# A nanobody interface on a Selenomonas DUF1659 protein

The surface covered by the binder, on a DUF1659 domain-containing protein from Selenomonas, took in one side of a helix, neighbouring strands and their adjoining loops. It combined nonpolar side chains, exposed backbone and a pair of aspartates. The binder was a nanobody (VHH) of 121 residues, numbered here sequentially along the chain rather than by an antibody scheme.

Target sequence: MPTIRSKQTTTLKITRVKGTSSTGKDTHDYVNLSVNPELEDGDVLSIGTKLSNLQQYPVDGISRIDASSLAEEH

Starting nanobody: EVQLVESGGGLVQPGGSLRLSCAASGFTFYNNRAGWFRQAPGQEREFVAAIAMYTDGTDYSDSAEGRFTISRDNAKNTVYLQMNSLKPEDTGVYFCARKGIGGAGDAFDVWGQGTQVTVSS

The predicted pose of the binder on its target:
């Protein structure tokens, strides 16, 4: 039985630094945005970079997360 | 090879200024959060300042706020620490560091050899 993949979603995740301790330990939050799964990584990064410039917290990550469902085909 | 090389340390009188430089190879400061740390004799290394990837977002320790400025020159792949109004308490070895990215990326993972700053009263 072949395995199939379906329900593709793509999330742009921006990791922000919310605080930095005296020893350099960062605390984080995240901005998550659903984006078109057909976007190339370069376009996803460009969007993330532009959004990073529209807010005040330091950014230390821009990530793409792709998710899908797996099943057996009948 | 990933490397960081600090320069610009020296001996300065209280109230003076120094500018530290950190040149990187094998990666870019545009793509990595970078920071400055310092270590005084007999003390643990402590955070001084950091700068964001992609943007000019910065953060500072309480002792550095208002006196020190971190900046980045992407064309030279270099990070700077401008230190003004220096005090004897600022004496120590200053290290440049890069923060890692990804699952192990909560920590600064690449360090320079350090540059000595001495503020003599």
């Amino acid at each position: 039985m072949p395995t199939i993949r379906s329900k593709q979603t793509t999330t742009l995740k921006i990791t922000r630094v919310k605080g930095t301790s005296s020893t350099g330990k960062d605390t984080h939050d995240y901005v998550n945005l659903s984006v078109n799964p057909e976007l190339e990584d370069g376009d996803v990064l460009s969007i993330g970079t532009k959004l990073s410039n529209l807010q005040q917290y330091p950014v230390d990550g821009i990530s793409r997360i792709d998710a899908s469902s797996l099943a057996e085909e009948h | 090879e990933v490397q960081l090389v600090e320069s610009g340390g020296g001996l300065v009188q209280p109230g003076g200024s120094l500018r530290l430089s950190c040149a990187a190879s094998g990666f870019t400061f545009y793509n990595n959060r970078a920071g400055w740390f310092r270590q005084a004799p007999g003390q643990e290394r402590e955070f001084v300042a950091a700068i964001a990837m992609y943007t000019d977002g910065t953060d500072y320790s309480d002792s550095a706020e208002g006196r020190f400025t971190i900046s980045r020159d992407n064309a030279k792949n270099t990070v700077y620490l401008q230190m003004n109004s220096l005090k004897p308490e600022d004496t120590g070895v200053y290290f440049c560091a890069r923060k890692g990215i990804g699952g192990a990326g909560d920590a600064f993972d690449v360090w320079g050899q350090g540059t000595q700053v001495t503020v003599s009263s």

At the start, binder R33 in CDR1 and K99 in CDR3 lay against target D26 and D60. CDR2 reached from target P58 and V59 to the helix, while binder framework residues F37 and F47 covered the region around target G24.

All structures and binding effects were computed, not measured, and may be mistaken. Each mutant was compared with the parent sequence, meaning the best design at that point.

## CDR3 and the helix-facing side of CDR2

The K99Y mutant was predicted to bind the target far less tightly than the parent sequence. Binder K99 had formed salt bridges with target D26 and D60 and a hydrogen bond with target H28. With tyrosine there, the nanobody could not be placed reliably. A neutral ring probably could not replace a flexible, positively charged side chain between two carboxylates.

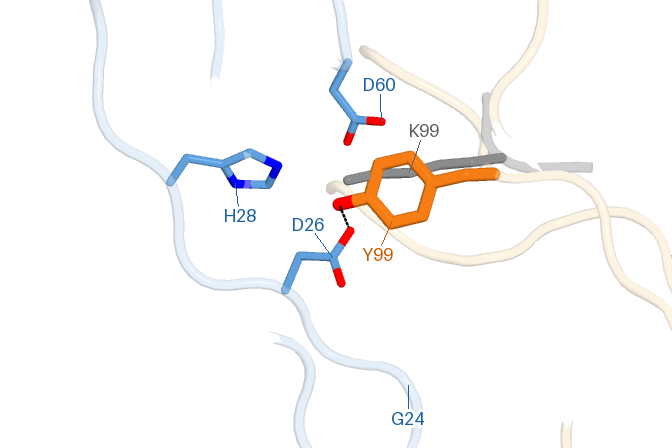
Binder edit K99Y is shown with target G24, D26, H28 and D60, with the old side chain gray, the new one orange and target residues blue. Each close-up shows one of several predicted models, with close polar atoms joined by dashes; the discussion ignores those that don't recur across predictions.

When the binder acquired T55S in CDR2 and F108W in CDR3, the modelled complex became more stable. Binder T55 had rested against target S52 and N53, whereas the smaller serine only grazed N53. Binder F108 had scarcely reached target G24, but tryptophan, whose ring carries an NH donor, formed a hydrogen bond to that residue's backbone. This bond was a plausible source of the gain, although neither edit was tested alone. Both were carried forward.

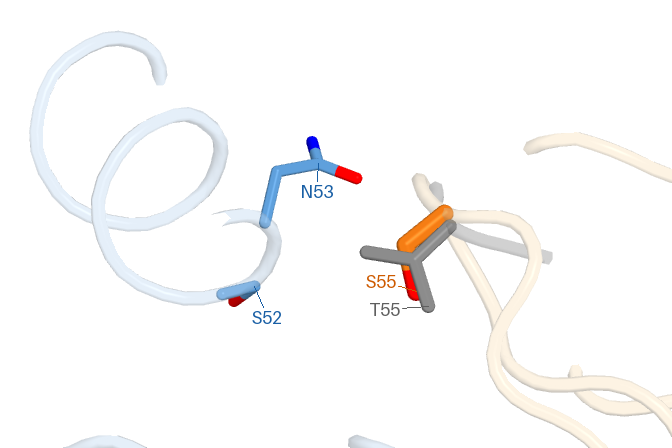
Binder edit T55S is shown beside target S52 and N53.

Where W108Y was made, predicted affinity was roughly preserved. The hydrogen bond to the backbone of target G24 gave way to a marginal contact. Losing it at so little cost cast doubt on that bond as the sole explanation for the preceding gain. The parent sequence kept W108.

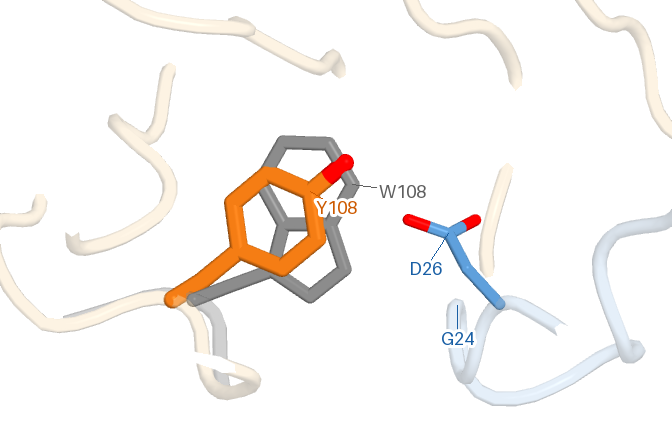
Binder edit W108Y is shown with target G24 and D26.

Judged against the parent sequence, the S55Y mutant's computed hold on the target was far looser. Serine had brushed target N53 on the helix, and no dependable arrangement emerged with tyrosine. Since both threonine and serine had been accommodated, the aromatic ring may have been too bulky for this part of CDR2.

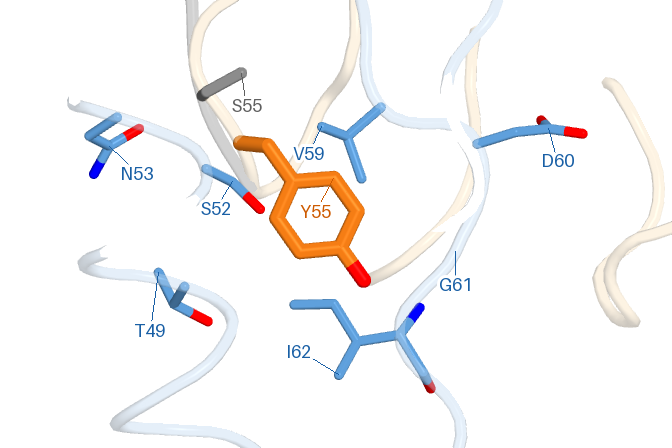
Binder edit S55Y is shown with target T49, S52, N53 and V59 through I62.

## Around target P58 and the aspartate pair

The A52F mutant showed greatly reduced binding in the prediction. Binder A52 in CDR2 had set its methyl group against target P58 and V59, and the mutant had no well-defined binding position. An alanine so close to the target probably left no room for a phenyl ring.

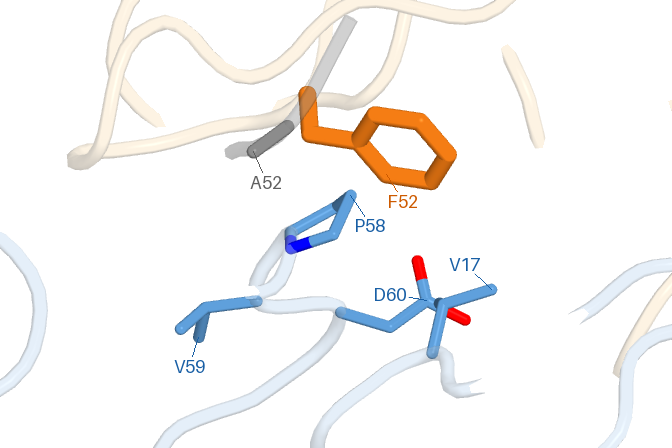
Binder edit A52F is shown with target V17, P58, V59 and D60.

Given T58V, the expected binding was essentially unaltered. Threonine and valine at this CDR2 position each made only glancing contact with target P58. The two are similar in shape, so the result suggested that the hydroxyl contributed little. The edit was not retained.

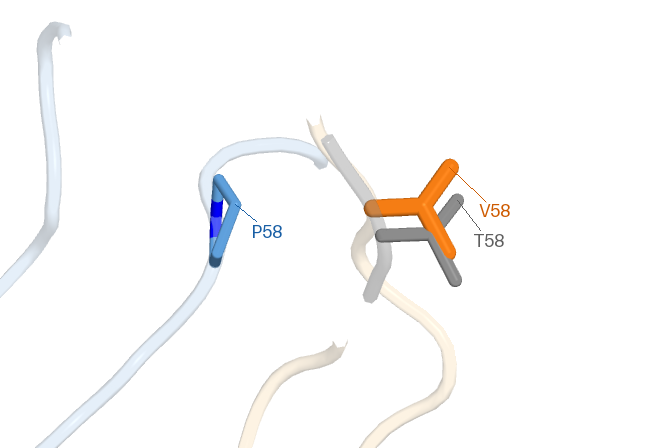
Binder edit T58V is shown next to target P58.

The complex between the target and the K99I mutant was predicted to be far weaker than that of the parent sequence. Lysine had bridged target D26 and D60, whereas isoleucine gave no trustworthy placement. An aliphatic replacement thus fared as poorly as the aromatic one, consistent with a need for positive charge at this acidic site.

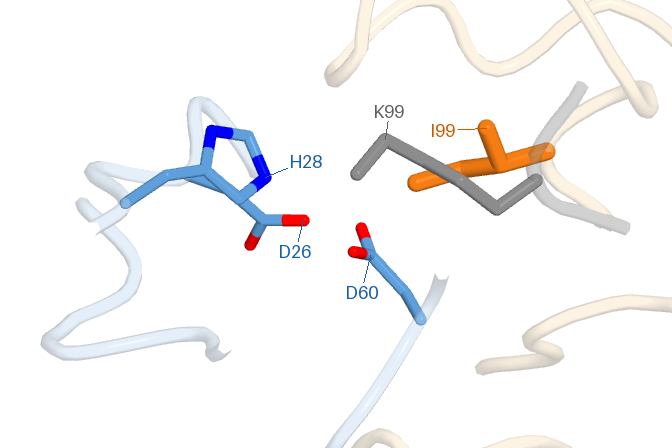
Binder edit K99I is shown with target D26, H28 and D60.

Once the binder acquired K99R and A104E, both in CDR3, the computed complex was less stable. Binder K99 had paired with both target aspartates, while A104 had made no lasting contact, and the mutant's contacts could not be assigned with confidence. Arginine kept the charge but changed its shape and reach, and glutamate added negative charge to a loop facing an acidic surface. Either could have contributed.

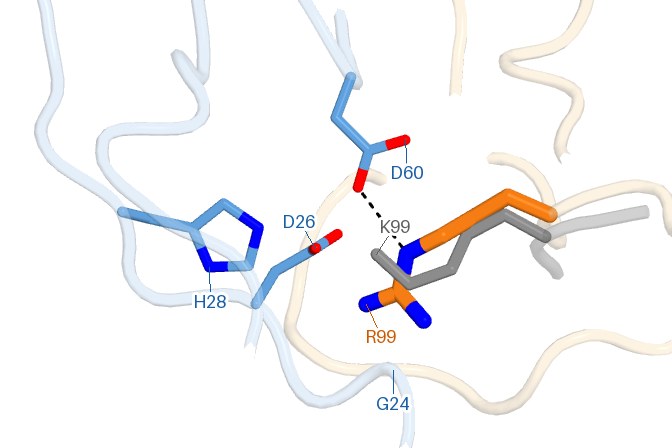
Binder edit K99R is shown with target G24, D26, H28 and D60.

Where G57I was made in CDR2, predicted affinity climbed. Glycine had only skimmed target P58, whereas isoleucine lay against target Q56, Y57 and P58. The branched nonpolar side chain appeared to cover a stretch of loop that glycine had left open. I57 joined S55 and W108 in the parent sequence.

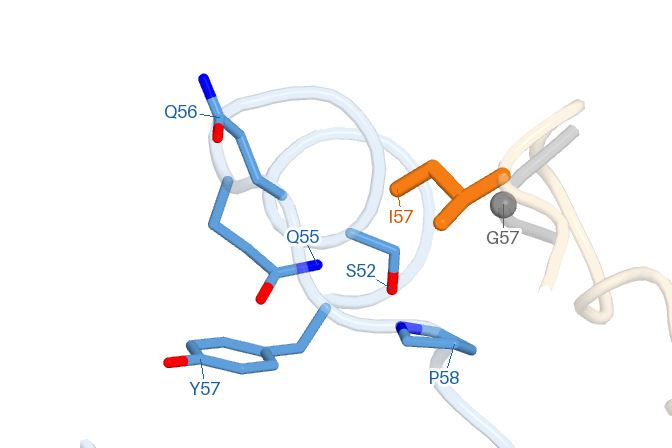
Binder edit G57I is shown with target S52, Q55, Q56, Y57 and P58.

## CDR1 and CDR2 across the strands and helix

Relative to the parent sequence, the mutant carrying R33K and Y54T had a far looser predicted hold. Binder R33 had lain against target V17 and D60, hydrogen bonded to T20 and formed a salt bridge with D26. Binder Y54 had contacted target L45, T49 and I62, with a backbone hydrogen bond to N53. No reliable complex was obtained for the mutant. Lysine lacks arginine's broad array of hydrogen bond donors, and threonine covers much less surface than tyrosine, but the two effects could not be separated.

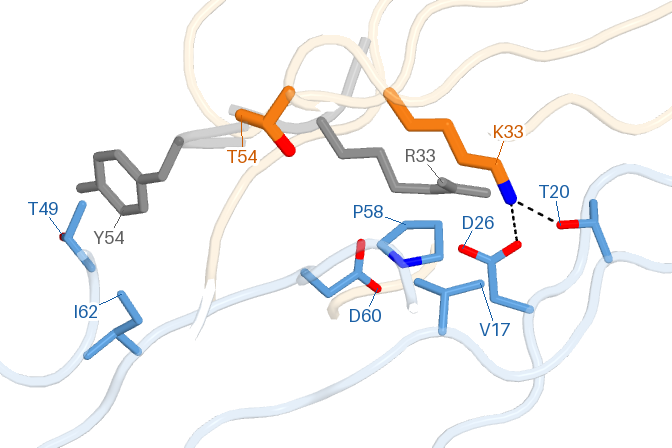
Binder edits R33K and Y54T are shown with target V17, T20, D26, T49, P58, D60 and I62.

The A52I mutant showed sharply reduced computed binding. Alanine had fitted against target P58, and isoleucine left the nanobody's position uncertain. Together with A52F, this suggested that position 52 was limited by space, even for the side chain that had helped at binder position 57.

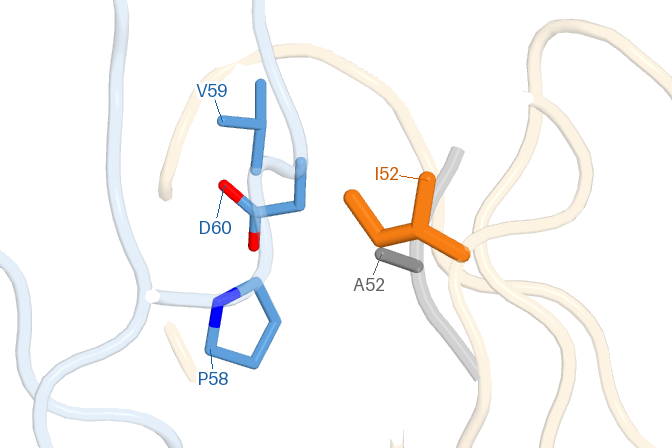
Binder edit A52I is shown with target P58, V59 and D60, with the mutant laid onto the earlier design's pose.

Given R33N and I57R, binding was expected to be greatly diminished. The edits replaced the arginine that engaged target V17, T20, D26 and D60 and the isoleucine that covered target Q56 through P58. No convincing binding geometry remained. Asparagine, being short and neutral, could not supply the salt bridge, and arginine may have suited the loop less well than isoleucine, although each edit's share was unknown.

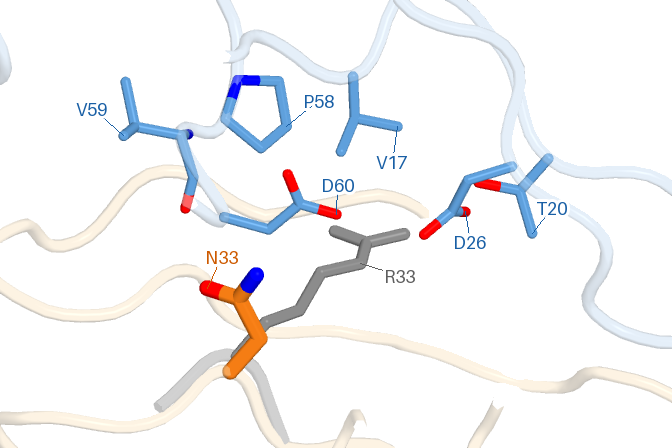
Binder edit R33N is shown with target V17, T20, D26 and P58 through D60, with the mutant superimposed on the earlier design's pose.

The complex with the mutant carrying R33F and A52V was predicted to be far less tight than that of the parent sequence. Its geometry was too uncertain to describe. Phenylalanine could not reproduce arginine's polar bonds to target T20 and D26, and valine added bulk where alanine met target P58. Both were plausible liabilities, but neither was isolated.

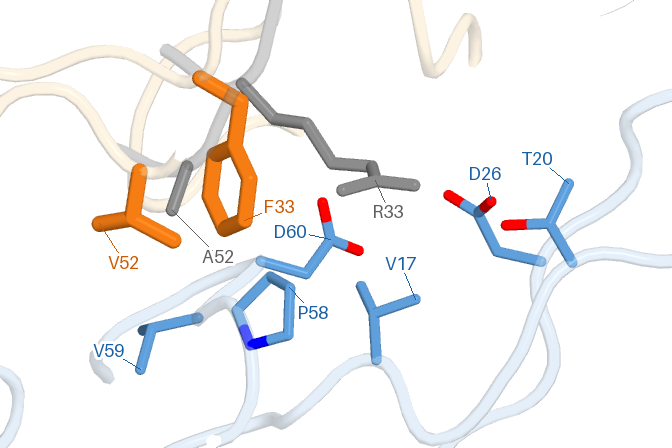
Binder edits R33F and A52V are shown with target V17, T20, D26 and P58 through D60.

## The loops surrounding target D60

When the binder acquired D56N in CDR2 and K99R in CDR3, the modelled complex was less stable. Binder position 56 made no persistent target contact before or after. Arginine kept lysine's salt bridges to target D26 and D60 and also leaned against D26, so the contacts did not explain the decline. Both mutants containing R99 lost less than those with a neutral residue there, suggesting that charge mattered, though arginine was never tested alone.

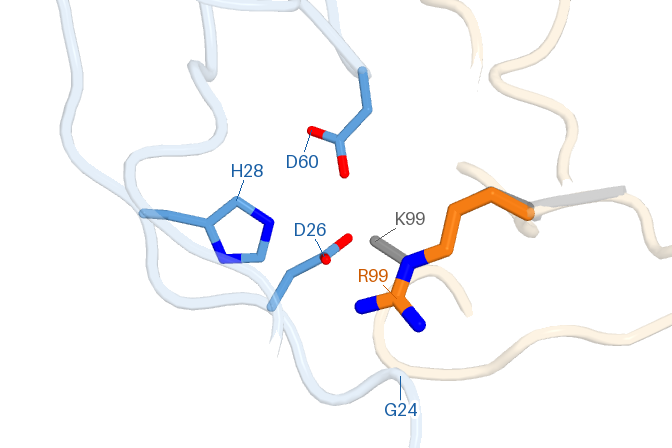
Binder edit K99R is shown among target G24, D26, H28 and D60.

Where A52Q and S55V were made together, predicted affinity fell steeply. Binder A52 had sat against target P58 and S55 had lightly touched target N53, while the mutant could not be positioned with confidence. Crowding by glutamine would fit the other enlargements of position 52, but a contribution from valine could not be excluded.

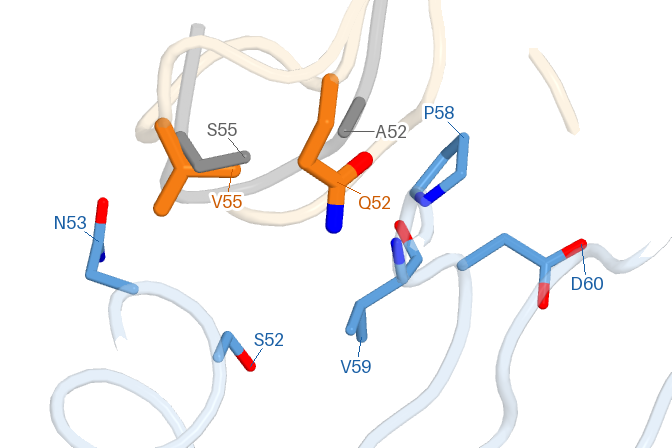
Binder edits A52Q and S55V are shown with target S52, N53 and P58 through D60, with the mutant overlaid on the earlier design's pose.

Judged against the parent sequence, the M53A mutant's modelled hold was firmer. Methionine at this CDR2 position had contacted target V59, D60 and G61. Alanine kept the contact with D60 and the backbone-to-backbone hydrogen bond with V59, which needs no particular side chain. The reduced contact did not itself explain the gain, although removing a long, flexible side chain may have eased the fit. The edit was carried forward.

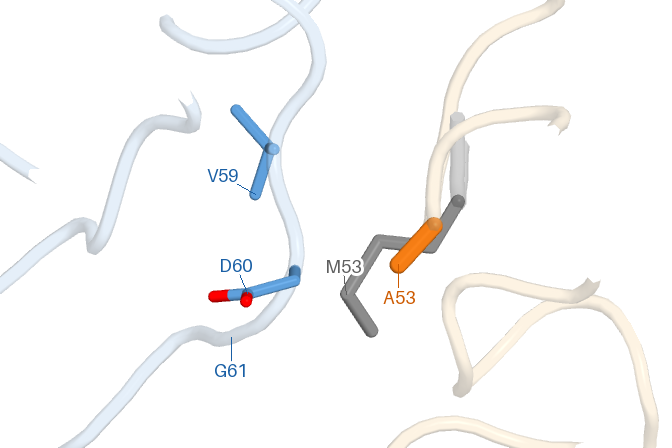
Binder edit M53A is shown with target V59, D60 and G61.

The mutant carrying R33Y and D106I showed greatly reduced predicted binding. Tyrosine lay against target V17, P58 and D60 but lacked arginine's hydrogen bond to T20 and salt bridge with D26. In CDR3, binder D106 had grazed target D26 and H28, and isoleucine made no steady contact. Elsewhere, binder K99 gained a hydrogen bond to target H28 and closer contact with target D60, while binder A53 lost its contact with D60. Loss of arginine's polar bonds was a likely cause, though D106I may have contributed.

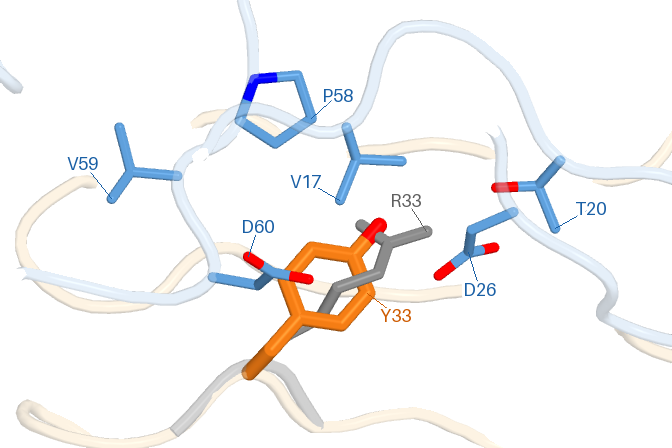
Binder edit R33Y is shown with target V17, T20, D26 and P58 through D60.

## The whole interface

The best design carried M53A, T55S, G57I and F108W. It was predicted to bind far better than the starting nanobody, and its interface was modelled with confidence.

Final nanobody: EVQLVESGGGLVQPGGSLRLSCAASGFTFYNNRAGWFRQAPGQEREFVAAIAAYSDITDYSDSAEGRFTISRDNAKNTVYLQMNSLKPEDTGVYFCARKGIGGAGDAWDVWGQGTQVTVSS

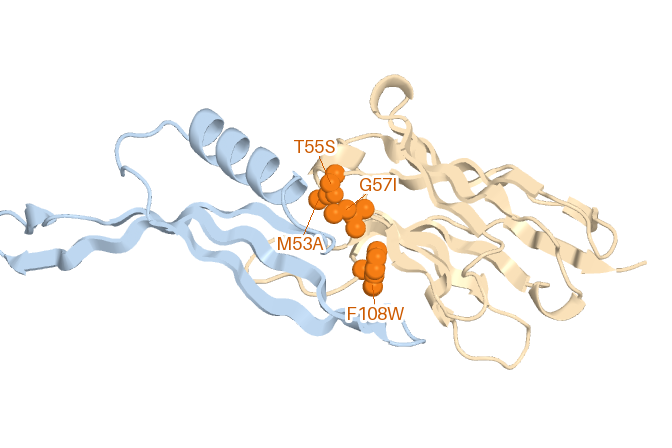
The whole final complex is shown with the target pale blue, the binder pale orange and the side chains that differ from the start as orange spheres.

The predictions favored a binder that met the target's aspartates with positive charge: lysine at 99 between target D26 and D60, and arginine at 33 linking target D26 and T20. The case for arginine rested on its contacts and on paired edits. In CDR2, they favored alanine at 52 and 53, a small residue such as serine at 55, and isoleucine at 57 against target Q56 through P58. Binder Y54 covered target L45 and I62 but was never edited alone. Tryptophan and tyrosine served about equally at binder position 108, as did threonine and valine at 58. Binder F37, F47 and D59 supplied further contacts between target T20 and G24 and were not varied.

The predictions disfavored neutral residues at binder position 99, any of the tested enlargements at 52, a bulky ring at 55, and every combination that replaced R33. Added bulk appeared useful where the target offered uncovered surface, and costly where a small binder residue already fitted closely.